# Mutating a minibinder against a Penicillium Mrr domain protein

The target was a restriction endonuclease type IV Mrr domain-containing protein from Penicillium.

Target sequence: MYGIWNAILALQFPVAQGYIIRPQDRHTSQSGEQGFSDLHVFQYRNNATNADKFLIVQCKRAGTETQNAVWEQAVDQLSRYLSATHGKRRPAARTPVYGIAAVGRYVRVYKYNDVNQMVLNWVPKGMRWKMWNLKDHPQQIQRILDHILNNH

Starting minibinder: QAHALVAELLSLAERIAQALEDEDDDDDDDDDPPARRAFRSMYRSAQRLSQELQDDDDDDGGEIMQRIRSQRKQLKLFLMRNAPQ

Computed backbone of the complex, before any changes:
Amino acid sequence: MYGIWNAILALQFPVAQGYIIRPQDRHTSQSGEQGFSDLHVFQYRNNATNADKFLIVQCKRAGTETQNAVWEQAVDQLSRYLSATHGKRRPAARTPVYGIAAVGRYVRVYKYNDVNQMVLNWVPKGMRWKMWNLKDHPQQIQRILDHILNNH
Amino acid sequence: QAHALVAELLSLAERIAQALEDEDDDDDDDDDPPARRAFRSMYRSAQRLSQELQDDDDDDGGEIMQRIRSQRKQLKLFLMRNAPQ
Repeated sequence: MYGIWNAILALQFPVAQGYIIRPQDRHTSQSGEQGFSDLHVFQYRNNATNADKFLIVQCKRAGTETQNAVWEQAVDQLSRYLSATHGKRRPAARTPVYGIAAVGRYVRVYKYNDVNQMVLNWVPKGMRWKMWNLKDHPQQIQRILDHILNNH
Repeated sequence: QAHALVAELLSLAERIAQALEDEDDDDDDDDDPPARRAFRSMYRSAQRLSQELQDDDDDDGGEIMQRIRSQRKQLKLFLMRNAPQ
């Protein structure tokens, strides 16, 4: 997969530091087109046999960013995937887990809530939650990614 | 650690260079667009870092790692700023 997000995530979460990015394409072969895909980010720590999934990026087609239904579908998919992985974890194991919805170049950021078993609007302390734009807000997106790297 | 991070950086930069070659280059000026100049400078800097890491006789390992992290960050910012519609 050659998406911009795959490259951004590879630069942010290096394989050399135990990170693995799994592209998971849900609509590839039946439509005959490479549709948007979700990217799942895991970390293997030394001597661990299991990887910790802490971030999902859900990508949707450019030009659909004005459709609330597209954003709602992305949020539902983030919530479903993260609750399937983390929905039974004990309170002591509740490390931060994050979701990103990306519709074309527009970006919304979420954090998984263990009590509600869904993602909720989130940004690091001192930022205002909004729809980001890769071209207009690269430093803010970078700050968000740095927070995720250092707090998962 | 440093070698793996530089190798990933160079691999990603080369893939981006190929994607930029596939774009239509209708500007026949000798002047490159500013984005292509910025990318070329970053690619050259990454190549220099890789070479410096191989020439390691009097290294200051912390400085090289900080330069590697900075180069990776600059490429991320470039990708964001130049993301297609």

All structures and outcomes below are a model's predictions, plausible but not verified by experiment.

## Helix 3 and the tail

The first mutant was A4→M + I16→T + P84→A. In the parent (the best design so far), A4 grazed target A16, I16 had no steady partner, and P84, in the binder's tail, rested on target I4. When these mutations were modeled, the complex was greatly destabilized. No reliable binding pose emerged, so contacts could not explain the loss.

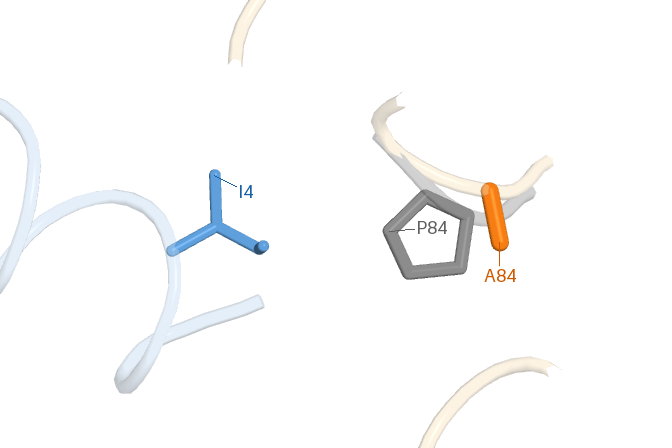
P84→A beside target I4, with the old side chain gray, the new one orange and the target blue. Here and below, any dashes link polar atoms that lie close in one sampled model; a bond that most other predictions lack is treated as absent in the text.

L12→M + L79→F + R81→Y changed three contacts: L12 with target A10 and L11, L79 with target I4, A7 and I8, and R81 with target P138. There was reason to expect much weaker binding. The model could not place this mutant with confidence. Rigid aromatic rings may have been hard to fit along helix 3.

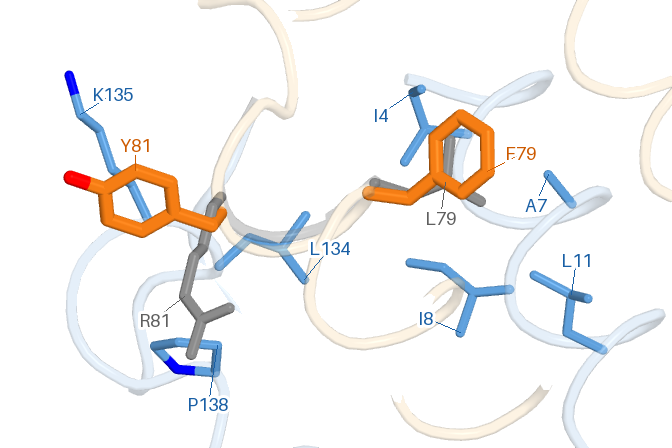
L79→F + R81→Y near target I4, A7, I8 and P138.

In R72→W + A83→M + Q85→I, the arginine had lain against target L11 and P14 and hydrogen-bonded to the backbone of target A10 and L11. The two tail residues had only brushed the target. The model said the interface was severely weakened. The pose was uncertain, but tryptophan probably could not reproduce arginine's backbone bonds.

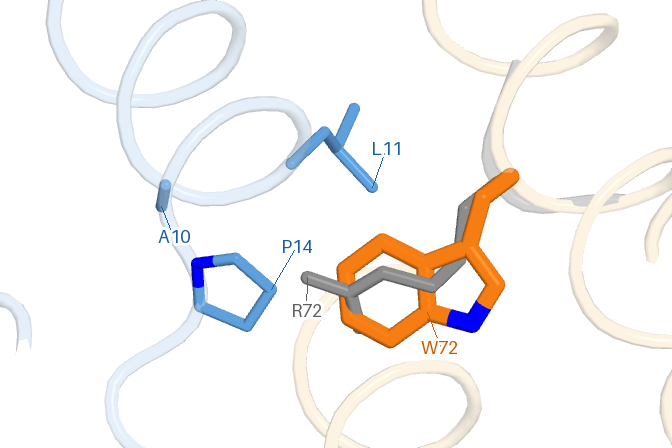
R72→W beside target A10, L11 and P14.

Q1→M + R72→K + L75→A replaced the same arginine, along with L75, which touched target L11, and Q1, which had no lasting contact. Binding was predicted to be far weaker than the parent's, with no dependable pose. Lysine keeps the charge but lacks arginine's broad hydrogen-bonding group, and alanine offers less nonpolar surface than leucine. Either could have mattered.

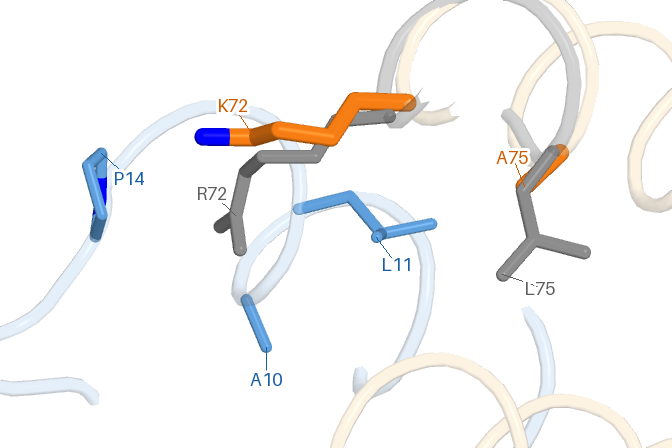
R72→K + L75→A near target A10, L11 and P14.

Next came E8→V + L75→R + M80→F. E8 had touched target P14 and bonded to the backbone of target V15, L75 had covered target L11, and M80 had nestled among target I8, L134, P138 and I141. Modeling suggested that the binder lost a great deal of affinity. Its position was unresolved, though a charge beside target L11 and a stiff ring replacing flexible methionine were both plausible liabilities.

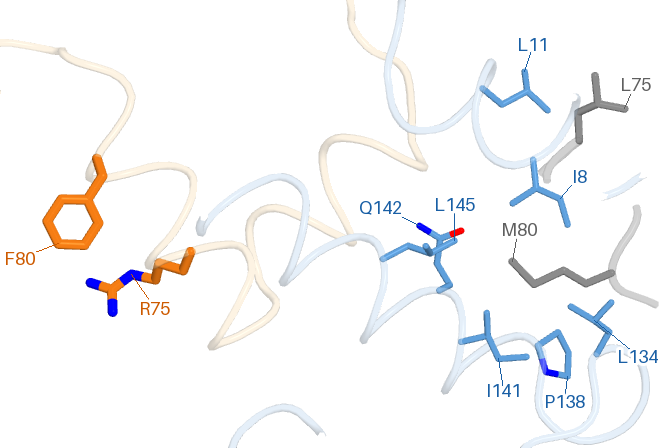
L75→R + M80→F, overlaid on the parent's pose, near target I8, L11, L134, P138 and I141.

Q1→F + K76→Y altered the free N-terminus and a lysine that lay across target I8, L11, Q12 and Q142, hydrogen-bonding to that Q12. This binder was expected to bind far less avidly than the parent. No convincing pose was found. Since Q1 had no steady partner, losing the slender, charged lysine was the likelier cause.

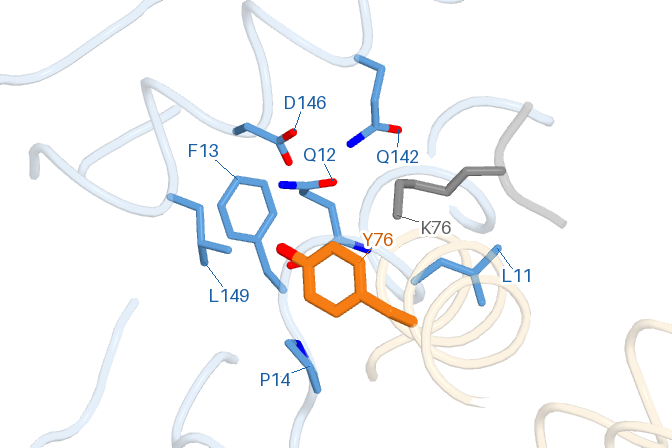
K76→Y, overlaid on the parent's pose, near target L11, Q12 and Q142.

L9→W + K73→Y + L75→Y introduced three aromatics. L9 had skimmed target L11, L75 had pressed against it, and K73 had met target Q142. In the model, the complex was strongly destabilized and had no trustworthy arrangement. Two large rings around target L11 may have crowded a spot suited to leucines.

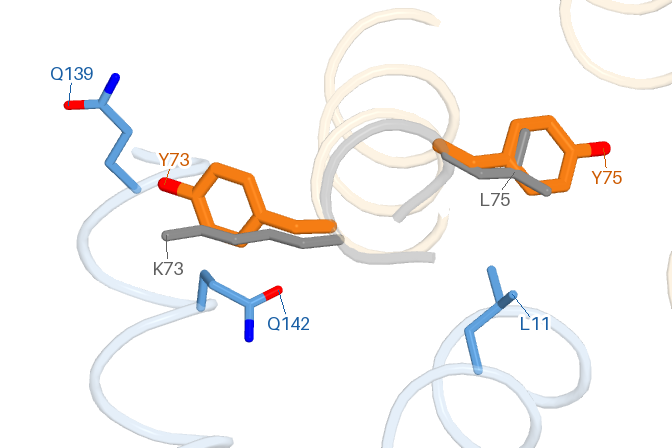
K73→Y + L75→Y with target L11, Q139 and Q142.

K76→Q + R81→W replaced the lysine bonded to target Q12 and the arginine on target P138. The prediction pointed to much weaker binding, without a clear pose. Both mutations removed a long, positively charged side chain from the interface, and their effects could not be separated.

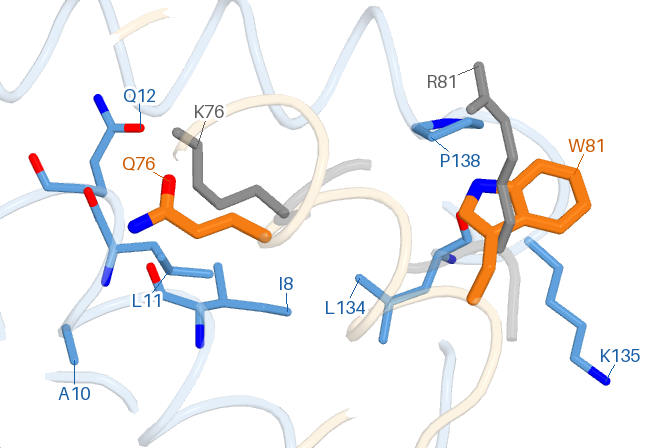
K76→Q + R81→W, overlaid on the parent's pose, near target I8, L11, Q12 and P138.

## Where helices 1 and 3 meet the target

In A19→E + K73→R + L79→I, A19 had no steady contact, K73 had leaned on target Q142, and L79 had covered target I4, A7 and I8. The model said the interface was strengthened, and this mutant became the parent.

R73 kept target Q142 and added a salt bridge to target D146. I79 held target I4 and I8 but not A7, and E19 found no partner. K76 stopped packing against target Q12 while keeping its hydrogen bond. The salt bridge or isoleucine's different shape may have helped, but neither was tested alone.

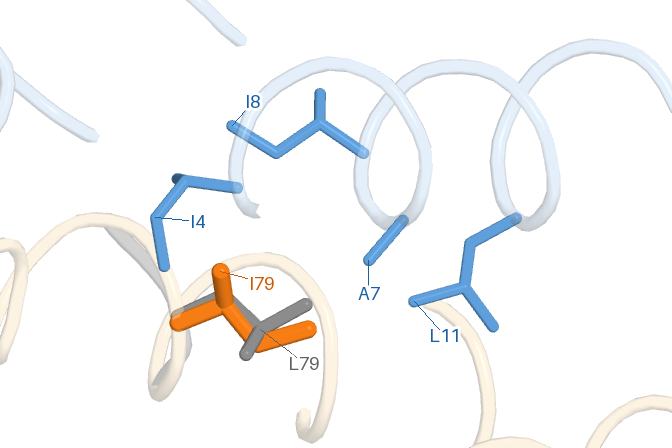
L79→I among target I4, A7, I8 and L11.

A4→V + L9→D + L12→N changed only helix 1. A4 and L9 had lightly touched target A16 and L11 respectively, while L12 had sat on target A7, A10 and L11. Computed binding was far weaker than the new parent's, and the pose was unreliable. Aspartate and asparagine probably paid a price for shedding water against this nonpolar patch.

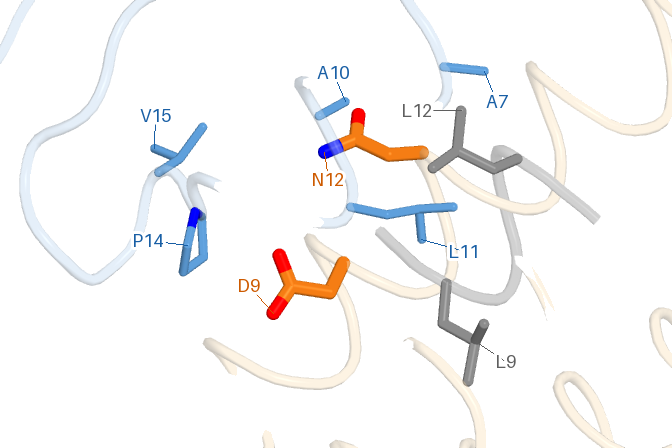
L9→D + L12→N near target A7, A10, L11, P14 and V15.

A4→Y + R73→N + M80→G swapped the alanine near target A16, the arginine paired with target D146, and the methionine among target I8, L134, P138 and I141. Modeling suggested a large loss of affinity and gave no firm placement. Glycine likely left that hydrophobic pocket empty, and it also tends to loosen helices.

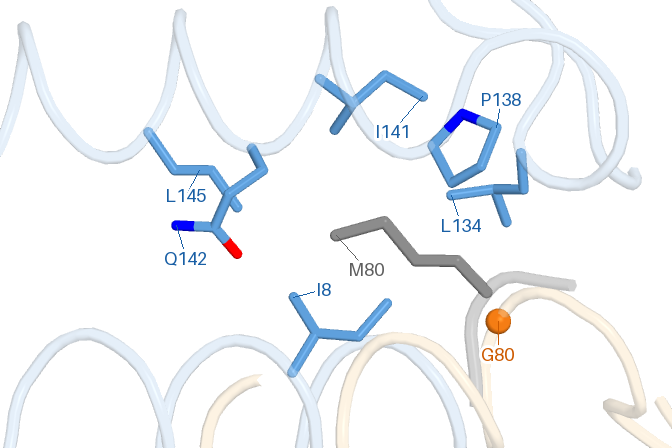
M80→G, overlaid on the parent's pose, with target I8, L134, P138 and I141.

L12→F + K76→Y replaced two neighbors of target L11, of which K76 also bonded to target Q12 and Q142. The binder was expected to hold the target much less avidly, and no pose was credible. Tyrosine at 76 had now appeared in two heavy predicted losses, suggesting a poor fit, although F12 may have contributed.

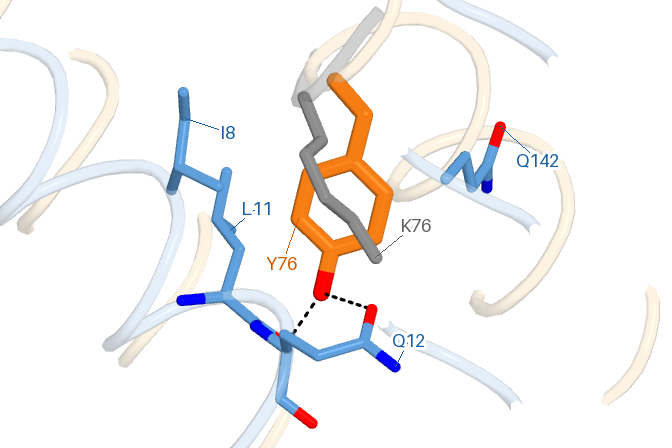
K76→Y beside target I8, L11, Q12 and Q142.

## The tail and the edges of the interface

R15→A + A83→M changed an arginine with no regular target contact and a tail alanine that rested on target L134. When the pair was modeled, the complex was greatly stabilized, and both mutations were carried forward.

M83 reached target I4 as P84 let go of it. A15 made no steady contact, but nearby E19 now touched target M1. Methionine may have covered the hydrophobic I4 better, or removing the arginine may have let helix 1 settle. A83→M had also been in the unfavorable R72→W mutant, so it did not guarantee a gain.

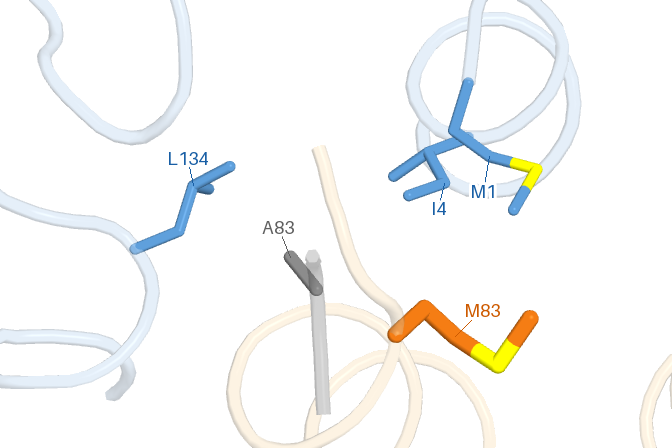
A83→M near target M1, I4 and L134.

In A4→G + K76→E + Q85→E, A4 had grazed target A16, K76 had bonded to target Q12 and Q142, and Q85 had lain against target G104 and R105. There was reason to expect far weaker binding. The binder adopted a different pose in which none of the new residues steadily touched the target. Charge reversal at 76 was a likely contributor, since glutamate cannot donate hydrogen bonds as lysine does.

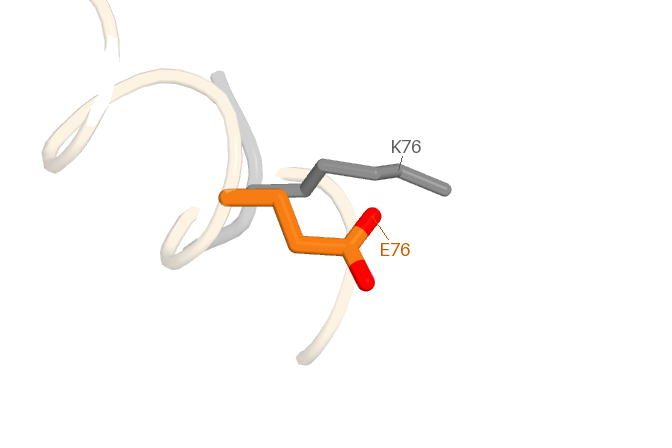
A close view of K76→E on the binder.

A4→M + Q66→V enlarged the alanine bordering target A16 and replaced a glutamine with no stable contact. The model left the interface about as strong as before, and the parent was kept. M4 packed against target A16, while E19 lost target M1. These peripheral contacts may have offset each other, or simply mattered little. The result also cast suspicion on I16→T or P84→A in the first mutant, though the parent differed.

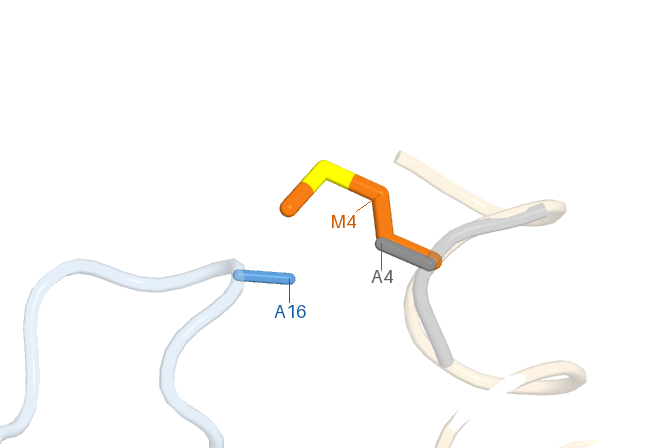
A4→M beside target A16.

E19→Q + R73→M neutralized the residue on target M1 and the one touching target Q142 and D146. Predicted binding was on par with that of the parent, which stayed. Q19 and M73 kept their packing partners, the salt bridge disappeared, and L12 and A15 picked up target Y2. The bridge therefore looked dispensable, unless the new helix 1 contacts were compensating for it.

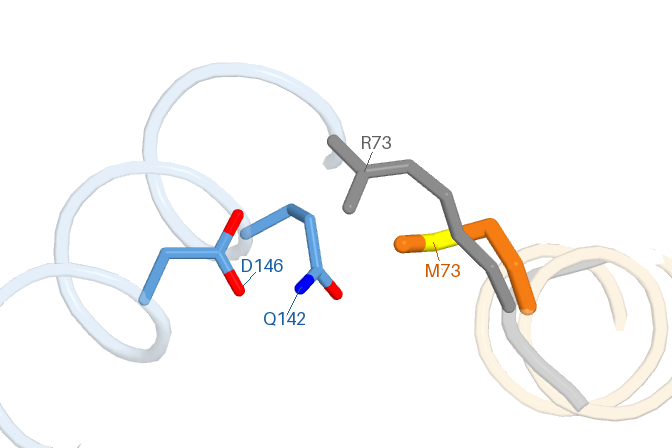
R73→M with target Q142 and D146.

## Around target L134 and P138

A4→V + R81→W + M83→Y altered residues next to target A16, P138 and I4, respectively. Modeling suggested that affinity fell sharply. V4 settled on target A16, L12 gained target Y2, and Y83 spread over target I4, G104, R105 and L134. W81, however, left target P138 and only skimmed target L134 and K135. That loss may have outweighed the added contacts, consistent with the other mutants carrying a ring at 81.

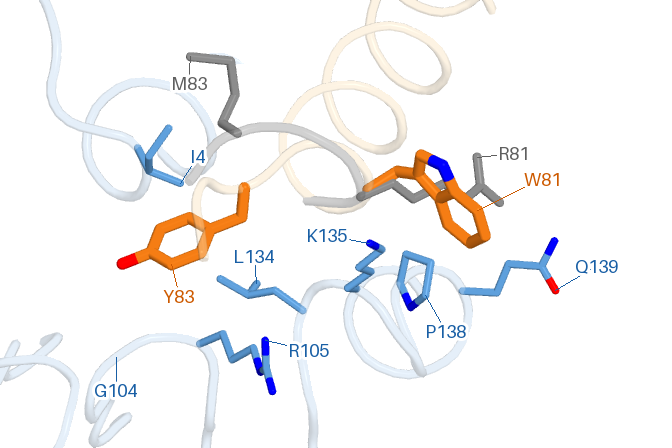
R81→W + M83→Y near target I4, G104, R105, L134, K135 and P138.

E19→M + M80→Y replaced the glutamate on target M1 and the methionine in the pocket of target I8, L134, P138 and I141. The binder was expected to bind far less avidly than the parent. Y80 kept all those neighbors and even hydrogen-bonded to target Q142, and K76 regained its packing against target Q12. But I79 lost target I4, and M19 merely brushed target G3. The rigid ring may have nudged helix 3 out of its preferred seat.

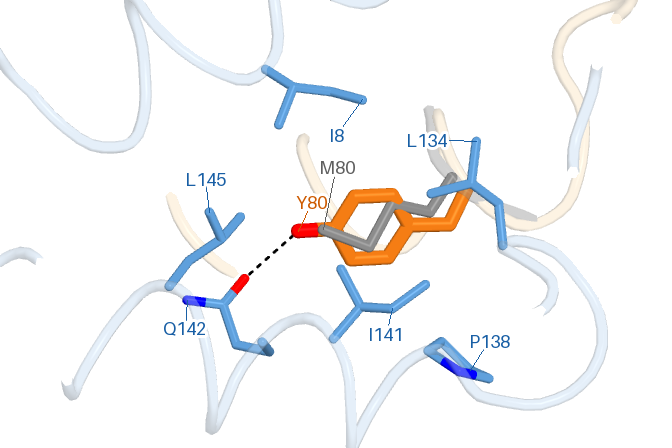
M80→Y among target I8, L134, P138, I141 and Q142.

## The whole interface

The best design carried R15→A + A19→E + K73→R + L79→I + A83→M. It was predicted to bind far better than the starting design, with a confidently modeled interface.

Final sequence: QAHALVAELLSLAEAIAQELEDEDDDDDDDDDPPARRAFRSMYRSAQRLSQELQDDDDDDGGEIMQRIRSQRRQLKLFIMRNMPQ

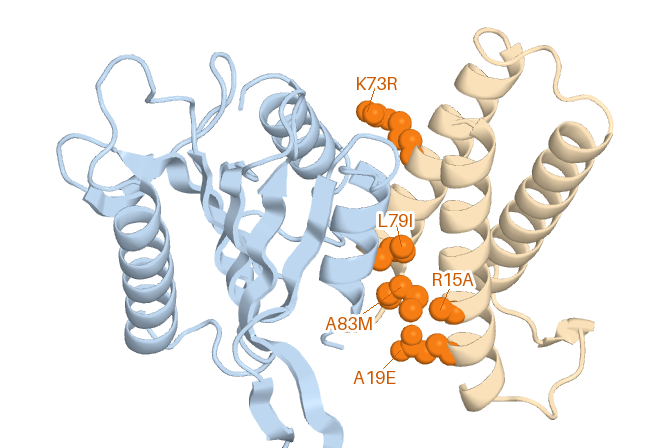
The final complex, with the target pale blue, the binder pale orange and side chains that differ from the start as orange spheres.

Every mutant combined several changes, so preferences at single positions remain inferences. The predictions favored aliphatic or flexible side chains on the target's hydrophobic surface: leucines at binder positions 12 and 75 against target L11, isoleucine at 79 on target I4 and I8, and methionine at 80 between target I8, L134, P138 and I141. They also favored long hydrogen-bond donors, with R72 reaching the backbone of target A10 and L11, and K76 reaching target Q12 and Q142. Methionine at 83, over target I4, together with alanine at 15, gave the largest predicted gain.

The edges allowed more choice, accepting alanine or methionine at binder position 4, glutamate or glutamine at 19, and arginine or methionine at 73. The predictions argued against aromatic rings along the binding face of helix 3, polar residues at 9, 12 or 75, cutting back L75 or M80, and replacing R72 or K76, even with something chemically similar.